Designing a minibinder against ribosomal protein L22

The target is 50S ribosomal protein L22 from a Chloroflexota bacterium: MKIIDIDQKEMIAASKRGRARSAETQQLINVIKNLGRKSAKAVIIESGVTAAKIRSRLTYAAKLAGKRLKIAVRDDRVMFAIAPRKRRQ

The starting binder is a 90-residue miniprotein: HRERERERERERRAQQYAEYVLEEAKEVRRNPGDEEARERYRFFGREALALMPELLGIVRRIEREGPSEELRREARRVIREAARERLRRQ

Predicted starting complex, target first:
């Protein structure tokens, strides 16, 4: 999983409050909020973690970020990008 | 045909969200103190029911009994039958 910079004070406060939102979820929210429409990223599937778990975490973080994701699973990674608009009038 | 596509998409999303409910229910039982897992579980439960209200009985059984392969199979069946029923009314 790629690590991005976040406000350390925000991270520390979240930890002290008994885990209302994990550092992992906040990291994913930040990545998703900064994801460009022409960009894609991937979470590398590490030992002991299932693609289903990563998919659910991405979907939850995307909801909190106010975005919709297109998610594709490959052998060693879960790829994601901002979903294109689905509806035409 | 456009209504068929809409119902296929609803069915697919409902199957996805039901799987998320089951996954997060496992996490909650493995670590009852994980408040975020509980929040994810509640979120996916609400989303699944918004897509397929017919899942209410399944969601209540997951809450009471915990997740299981039997409940996963039953959820798939309930969703498939609900999708079929909606198409028949068209």
């Amino acid at each position: 999983m790629k690590i991005i910079d976040i406000d350390q004070k925000e991270m520390i406060a979240a930890s002290k409050r008994g885990r209302a939102r994990s550092a992992e979820t906040q990291q994913l929210i930040n990545v998703i909020k900064n994801l460009g429409r022409k960009s894609a990223k991937a979470v590398i599937i590490e030992s002991g973690v299932t693609a289903a778990k990563i998919r659910s975490r991405l979907t939850y973080a995307a909801k909190l970020a106010g975005k919709r994701l297109k998610i594709a699973v490959r052998d060693d990674r879960v790829m994601f990008a901002i979903a294109p608009r689905k509806r035409r009038q | 045909h456009r209504e068929r596509e809409r119902e296929r998409e609803r069915e697919r999303r409902a199957q996805q969200y039901a799987e998320y409910v089951l996954e997060e229910a496992k996490e909650v039982r493995r670590n009852p103190g994980d408040e975020e897992a509980r929040e994810r579980y509640r979120f996916f439960g609400r989303e699944a029911l918004a897509l397929m209200p017919e899942l209410l009985g399944i969601v209540r059984r997951i809450e009471r009994e915990g997740p299981s392969e039997e409940l996963r199979r039953e959820a798939r069946r309930v969703i498939r039958e609900a999708a079929r029923e909606r198409l028949r009314r068209q």

Every structure here, and every gain, loss or neutral effect, is computed rather than measured.

The first design makes the edit F43Y in the binder's second helix, where Phe43 rests against target Tyr60 and Lys63. It is predicted to bind more tightly and becomes the parent. Tyrosine keeps the same partners, and its hydroxyl finds no evident hydrogen bond, so the contacts leave the gain unexplained.

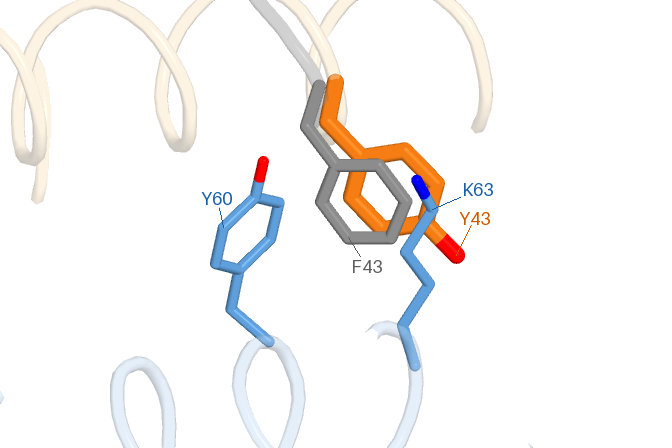
F43Y beside target Tyr60 and Lys63, with the old side chain gray, the new one orange and target residues blue. Each close-up shows one of several predicted models, with close polar atoms joined by dashes; the description keeps to bonds found in a majority of the models.

Next comes Q16M+F44W. Gln16, in the first helix, grazes target Arg55, while Phe44, in the second, covers target Ser56, Thr59 and Tyr60. Predicted binding is weaker. Met16 stays peripheral and Trp44 hydrogen-bonds to Ser56, but binder Tyr20 loses a hydrogen bond to Arg55. The larger ring may disturb its neighbors, though either edit could be responsible.

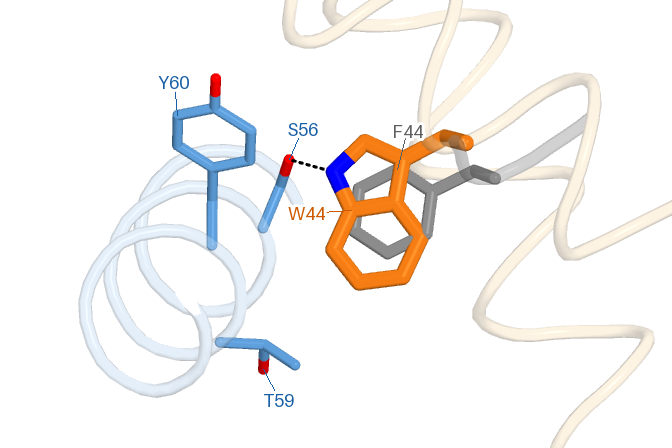
F44W with target Ser56, Thr59 and Tyr60.

E39R+R40E swaps adjacent charges in the second helix. Glu39 forms a salt bridge with target Arg21, and Arg40 lies against target Tyr60 and Arg57, despite sharing the latter's charge. The result is a large predicted loss. The binder can no longer be placed reliably. Turning the attraction to Arg21 into repulsion may contribute, as may losing the long Arg40 side chain.

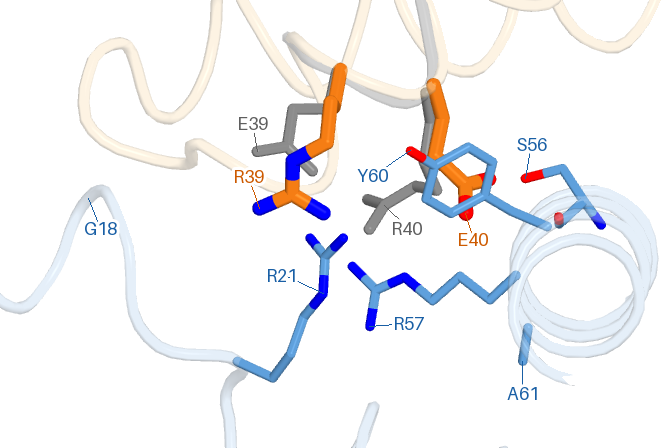
E39R+R40E laid onto the parent's pose, near target Arg21, Arg57 and Tyr60.

Y20E replaces a first-helix ring that spans target Arg55, Ser56 and Thr59 and hydrogen-bonds to Arg55 and Thr59. This design underperforms in silico. Glu20 reaches only Ser56, and its hydrogen bond there probably cannot make up for the surface the ring covered.

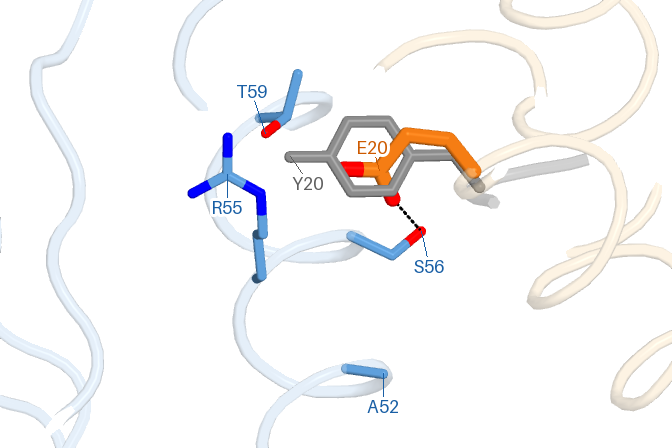
Y20E with target Arg55, Ser56 and Thr59.

Further along that helix, E27N changes a glutamate that pairs with target Lys53 and Arg57. The binder is predicted to bind more weakly. Shorter and uncharged, Asn27 only brushes Arg57, so the missing salt bridges are the likely cost.

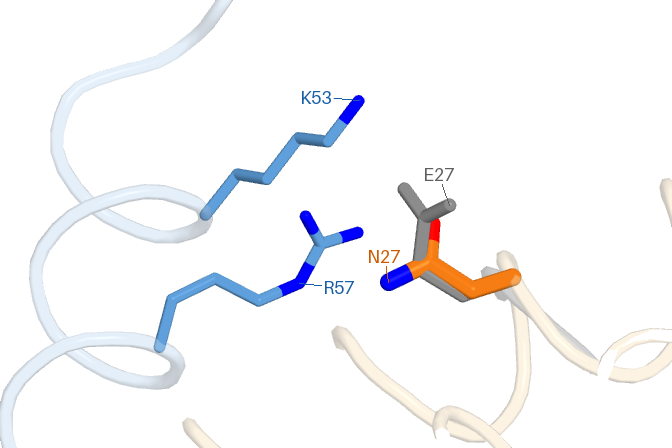
E27N with target Lys53 and Arg57.

Q16E+Y20F alters the glutamine at the edge of target Arg55 and the tyrosine lying across Arg55, Ser56 and Thr59. The pair brings a predicted gain and becomes the parent. Glu16 forms a salt bridge with Arg55, while Phe20 covers the same residues without the hydroxyl's hydrogen bonds. Plausibly the acid now satisfies the arginine and the ring need only supply surface, but the two effects cannot be separated.

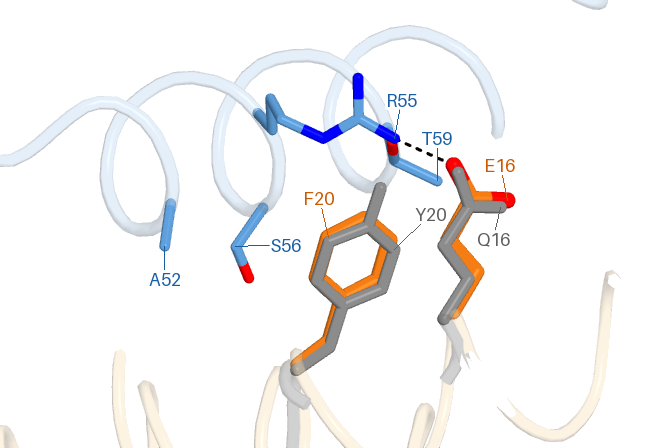
Q16E+Y20F with target Arg55, Ser56 and Thr59.

F20E+M52A replaces that ring over target Arg55, Ser56 and Thr59, along with a binder loop methionine that has no lasting target contact. Predicted binding is much weaker. Ala52 remains off the interface, Glu20 holds only Ser56, and the bridge from binder Glu16 to Arg55 disappears. Losing the ring seems the likelier cause.

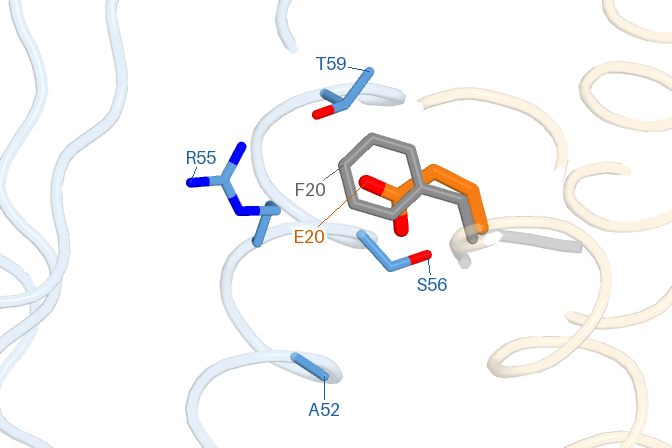
F20E with target Arg55, Ser56 and Thr59.

In E9M+E35L+E36N, first-helix Glu9 and second-helix Glu35 merely skim target Arg68 and Gly18, respectively. Glu36 is more engaged, lying against target Arg21 and hydrogen-bonding to Thr25 and to the side chain and backbone of Ser22. The design is predicted to bind far more weakly. Met9 has no stable partner, Leu35 brushes target Ser15, and Asn36 keeps only faint contacts. The broken hydrogen bonds are a natural suspect, although removing three acids could also hurt against so basic a target.

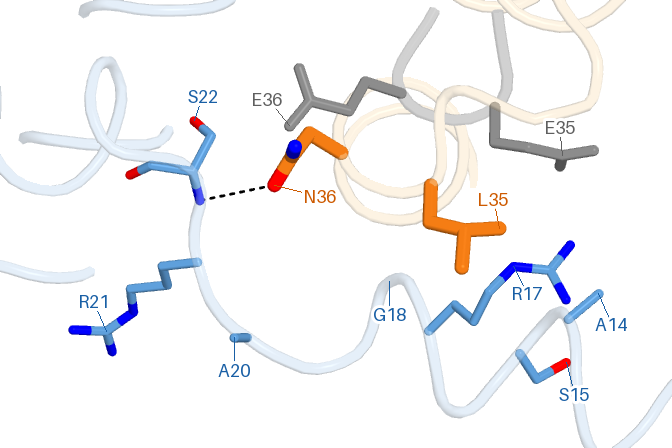
E35L+E36N near target Gly18, Arg21 and Ser22.

A18F+F20E+F44Q changes Ala18, a first-helix residue off the interface, and the two rings that together cover target Arg55, Ser56, Thr59 and Tyr60. Predicted binding is about the same, and the parent stays. Phe18 makes no lasting target contact. This time Glu20 bridges to Arg55 and hydrogen-bonds to Thr59, while Gln44 bonds to Thr59 and to both the side chain and backbone of Ser56. This polar network may compensate for the rings, suggesting that the cost of Glu20 depends on its neighbors.

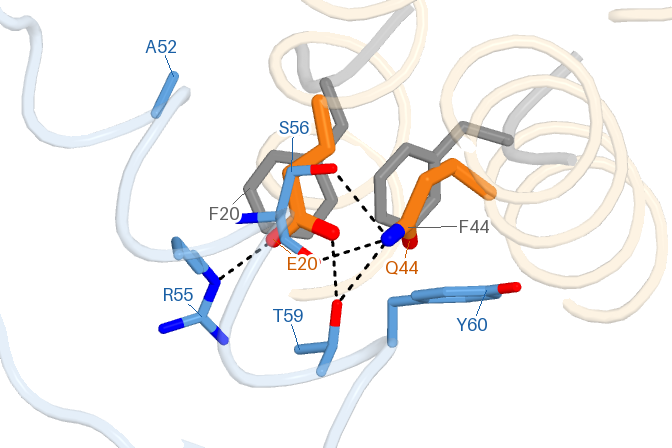
F20E+F44Q with target Arg55, Ser56, Thr59 and Tyr60.

A18F+Y43F combines the same edit outside the interface with a change to the tyrosine against target Tyr60 and Lys63. It underperforms the parent in silico. Phe18 again finds no target partner and Phe43 keeps the old ones, so the contacts show no cause. The direction agrees with the earlier preference for tyrosine, but Phe18 may contribute.

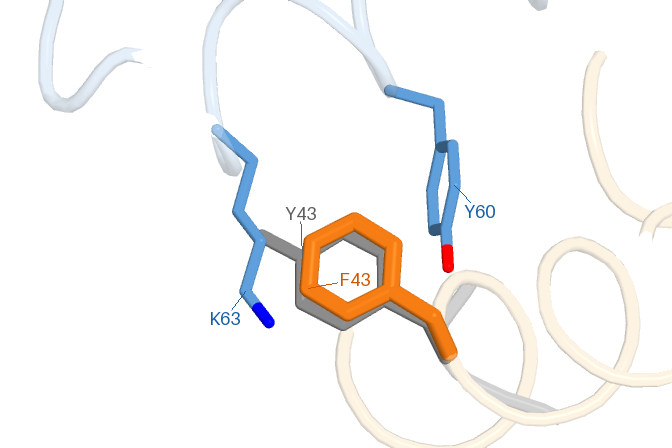
Y43F with target Tyr60 and Lys63.

E9Q+E36T+Y43Q involves the peripheral Glu9 near target Arg68, the glutamate bonded to target Ser22 and Thr25, and the ring against target Tyr60 and Lys63. A large predicted loss follows. All three replacements make only glancing contacts. Binder Glu27 and Asp34 gain salt bridges to target Arg21, but these apparently cannot offset the lost hydrogen bonds and aromatic surface.

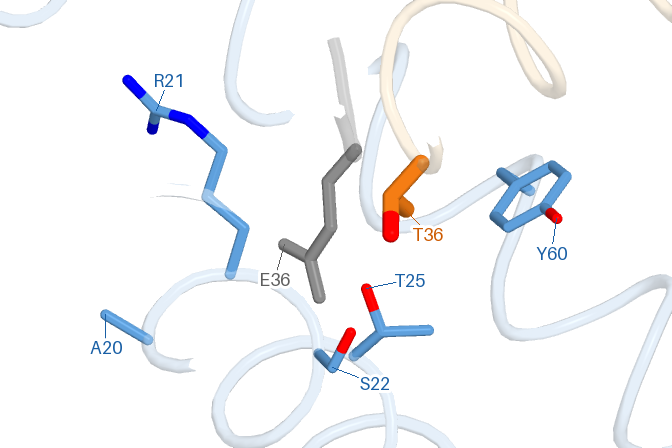
E36T with target Arg21, Ser22, Thr25 and Tyr60.

E24L+F44W approaches target Ser56 from both helices: Glu24 hydrogen-bonds to it, and Phe44 covers it along with Thr59 and Tyr60. Predicted binding is far weaker. No dependable arrangement of the complex emerges. Leucine cannot supply the hydrogen bond and tryptophan may crowd the site, but their shares of the loss are unknown.

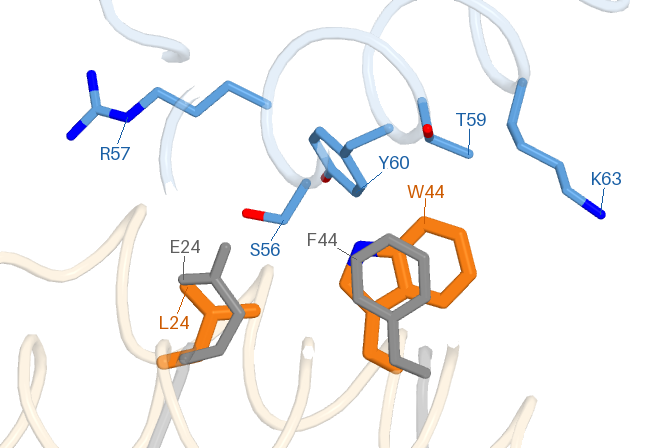
E24L+F44W near target Ser56, Arg57, Thr59 and Tyr60.

F20E on its own replaces the ring across target Arg55, Ser56 and Thr59. It underperforms by a wide margin in silico. The binder's placement becomes uncertain, so new contacts cannot be read. M52A is thus not needed for a large loss, and position 20 appears to need its ring while Phe44 is present.

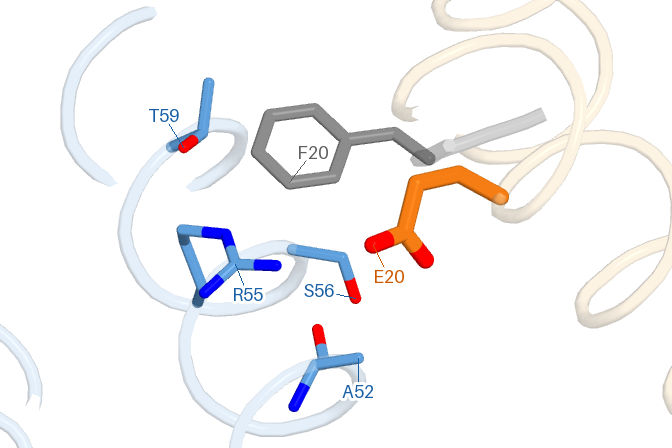
F20E near target Ala52, Arg55, Ser56 and Thr59.

Q15K+Y43F+F44Q changes first-helix Gln15, which is off the interface, Tyr43 against target Tyr60 and Lys63, and Phe44 over target Ser56, Thr59 and Tyr60. Predicted binding is stronger, making this the parent. Lys15 stays clear of the target and Phe43 retains its partners. Gln44 again hydrogen-bonds to Thr59 and to the side chain and backbone of Ser56, now with Phe20 still in place. An amide suits these hydroxyl-bearing residues and may explain the gain, though it is never tested alone.

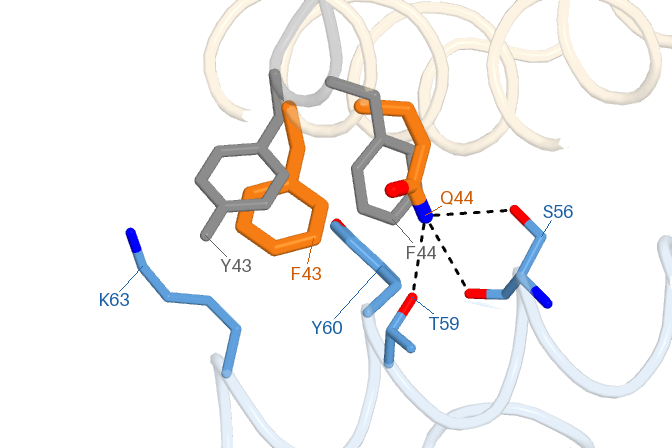
Y43F+F44Q with target Ser56, Thr59, Tyr60 and Lys63.

E24M replaces the first-helix glutamate that hydrogen-bonds to target Ser56 and, in this parent, bridges to target Arg57. The predicted loss is large. The complex has no trustworthy geometry, as with the design containing Leu24. Methionine offers reach without the carboxylate, which suggests that the polar interactions are what matter here.

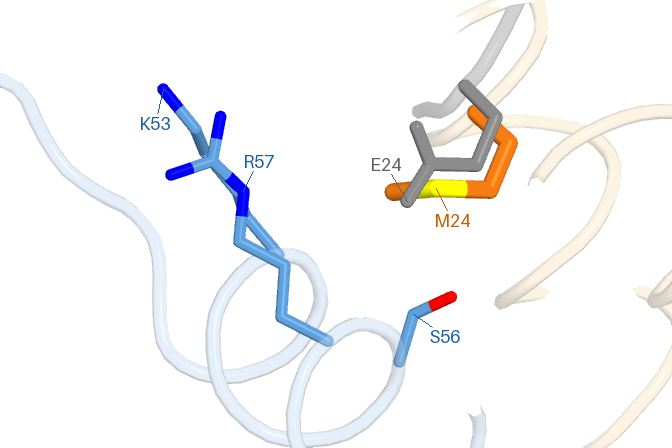
E24M near target Lys53, Ser56 and Arg57.

E23W changes the adjacent glutamate, which rests against target Ala52. This design is predicted to bind more weakly. Trp23 leans on target Lys53, while the salt bridges from binder Glu27 to Lys53 and binder Glu24 to Arg57 both vanish. The bulky ring probably disrupts more useful interactions than it adds.

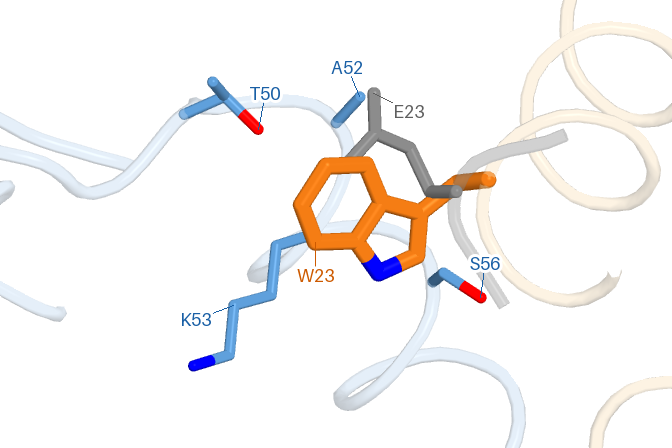
E23W with target Thr50, Ala52, Lys53 and Ser56.

The best design overall carries Q15K+Q16E+Y20F+F44Q, with position 43 back at its original phenylalanine. It is predicted to bind far more tightly than the start, through a confidently modelled interface. Its sequence is: HRERERERERERRAKEYAEFVLEEAKEVRRNPGDEEARERYRFQGREALALMPELLGIVRRIEREGPSEELRREARRVIREAARERLRRQ

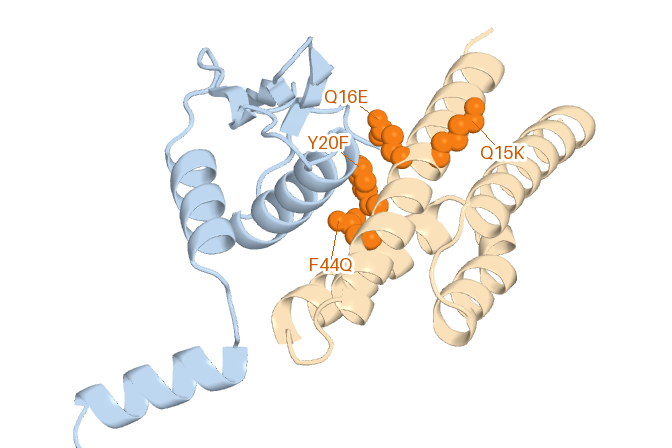
The final complex, with the target pale blue, the binder pale orange and side chains that differ from the start as orange spheres.

Against this target, the predictions favor acids facing the basic residues of the helix that runs from Ala52 to Lys63. Binder Glu24 pairs with target Arg57 and Ser56, Glu27 with Lys53, and Glu16 with Arg55, with the clearest evidence for positions 24 and 27. Binder Glu36 appears to provide a further anchor at target Ser22 and Thr25, although it is only changed alongside other residues.

The predictions also favor a ring at binder position 20, over target Arg55, Ser56 and Thr59, and another at 43, against Tyr60 and Lys63, where tyrosine leads in the only direct comparison. At 44 they lean toward glutamine, which can hydrogen-bond to target Ser56 and Thr59. They argue against hydrophobic replacements at 24, shorter neutral residues at 27 or 36, tryptophan at 23 and probably 44, swapping the charges at 39 and 40, and glutamate at 20 without a compensating polar network.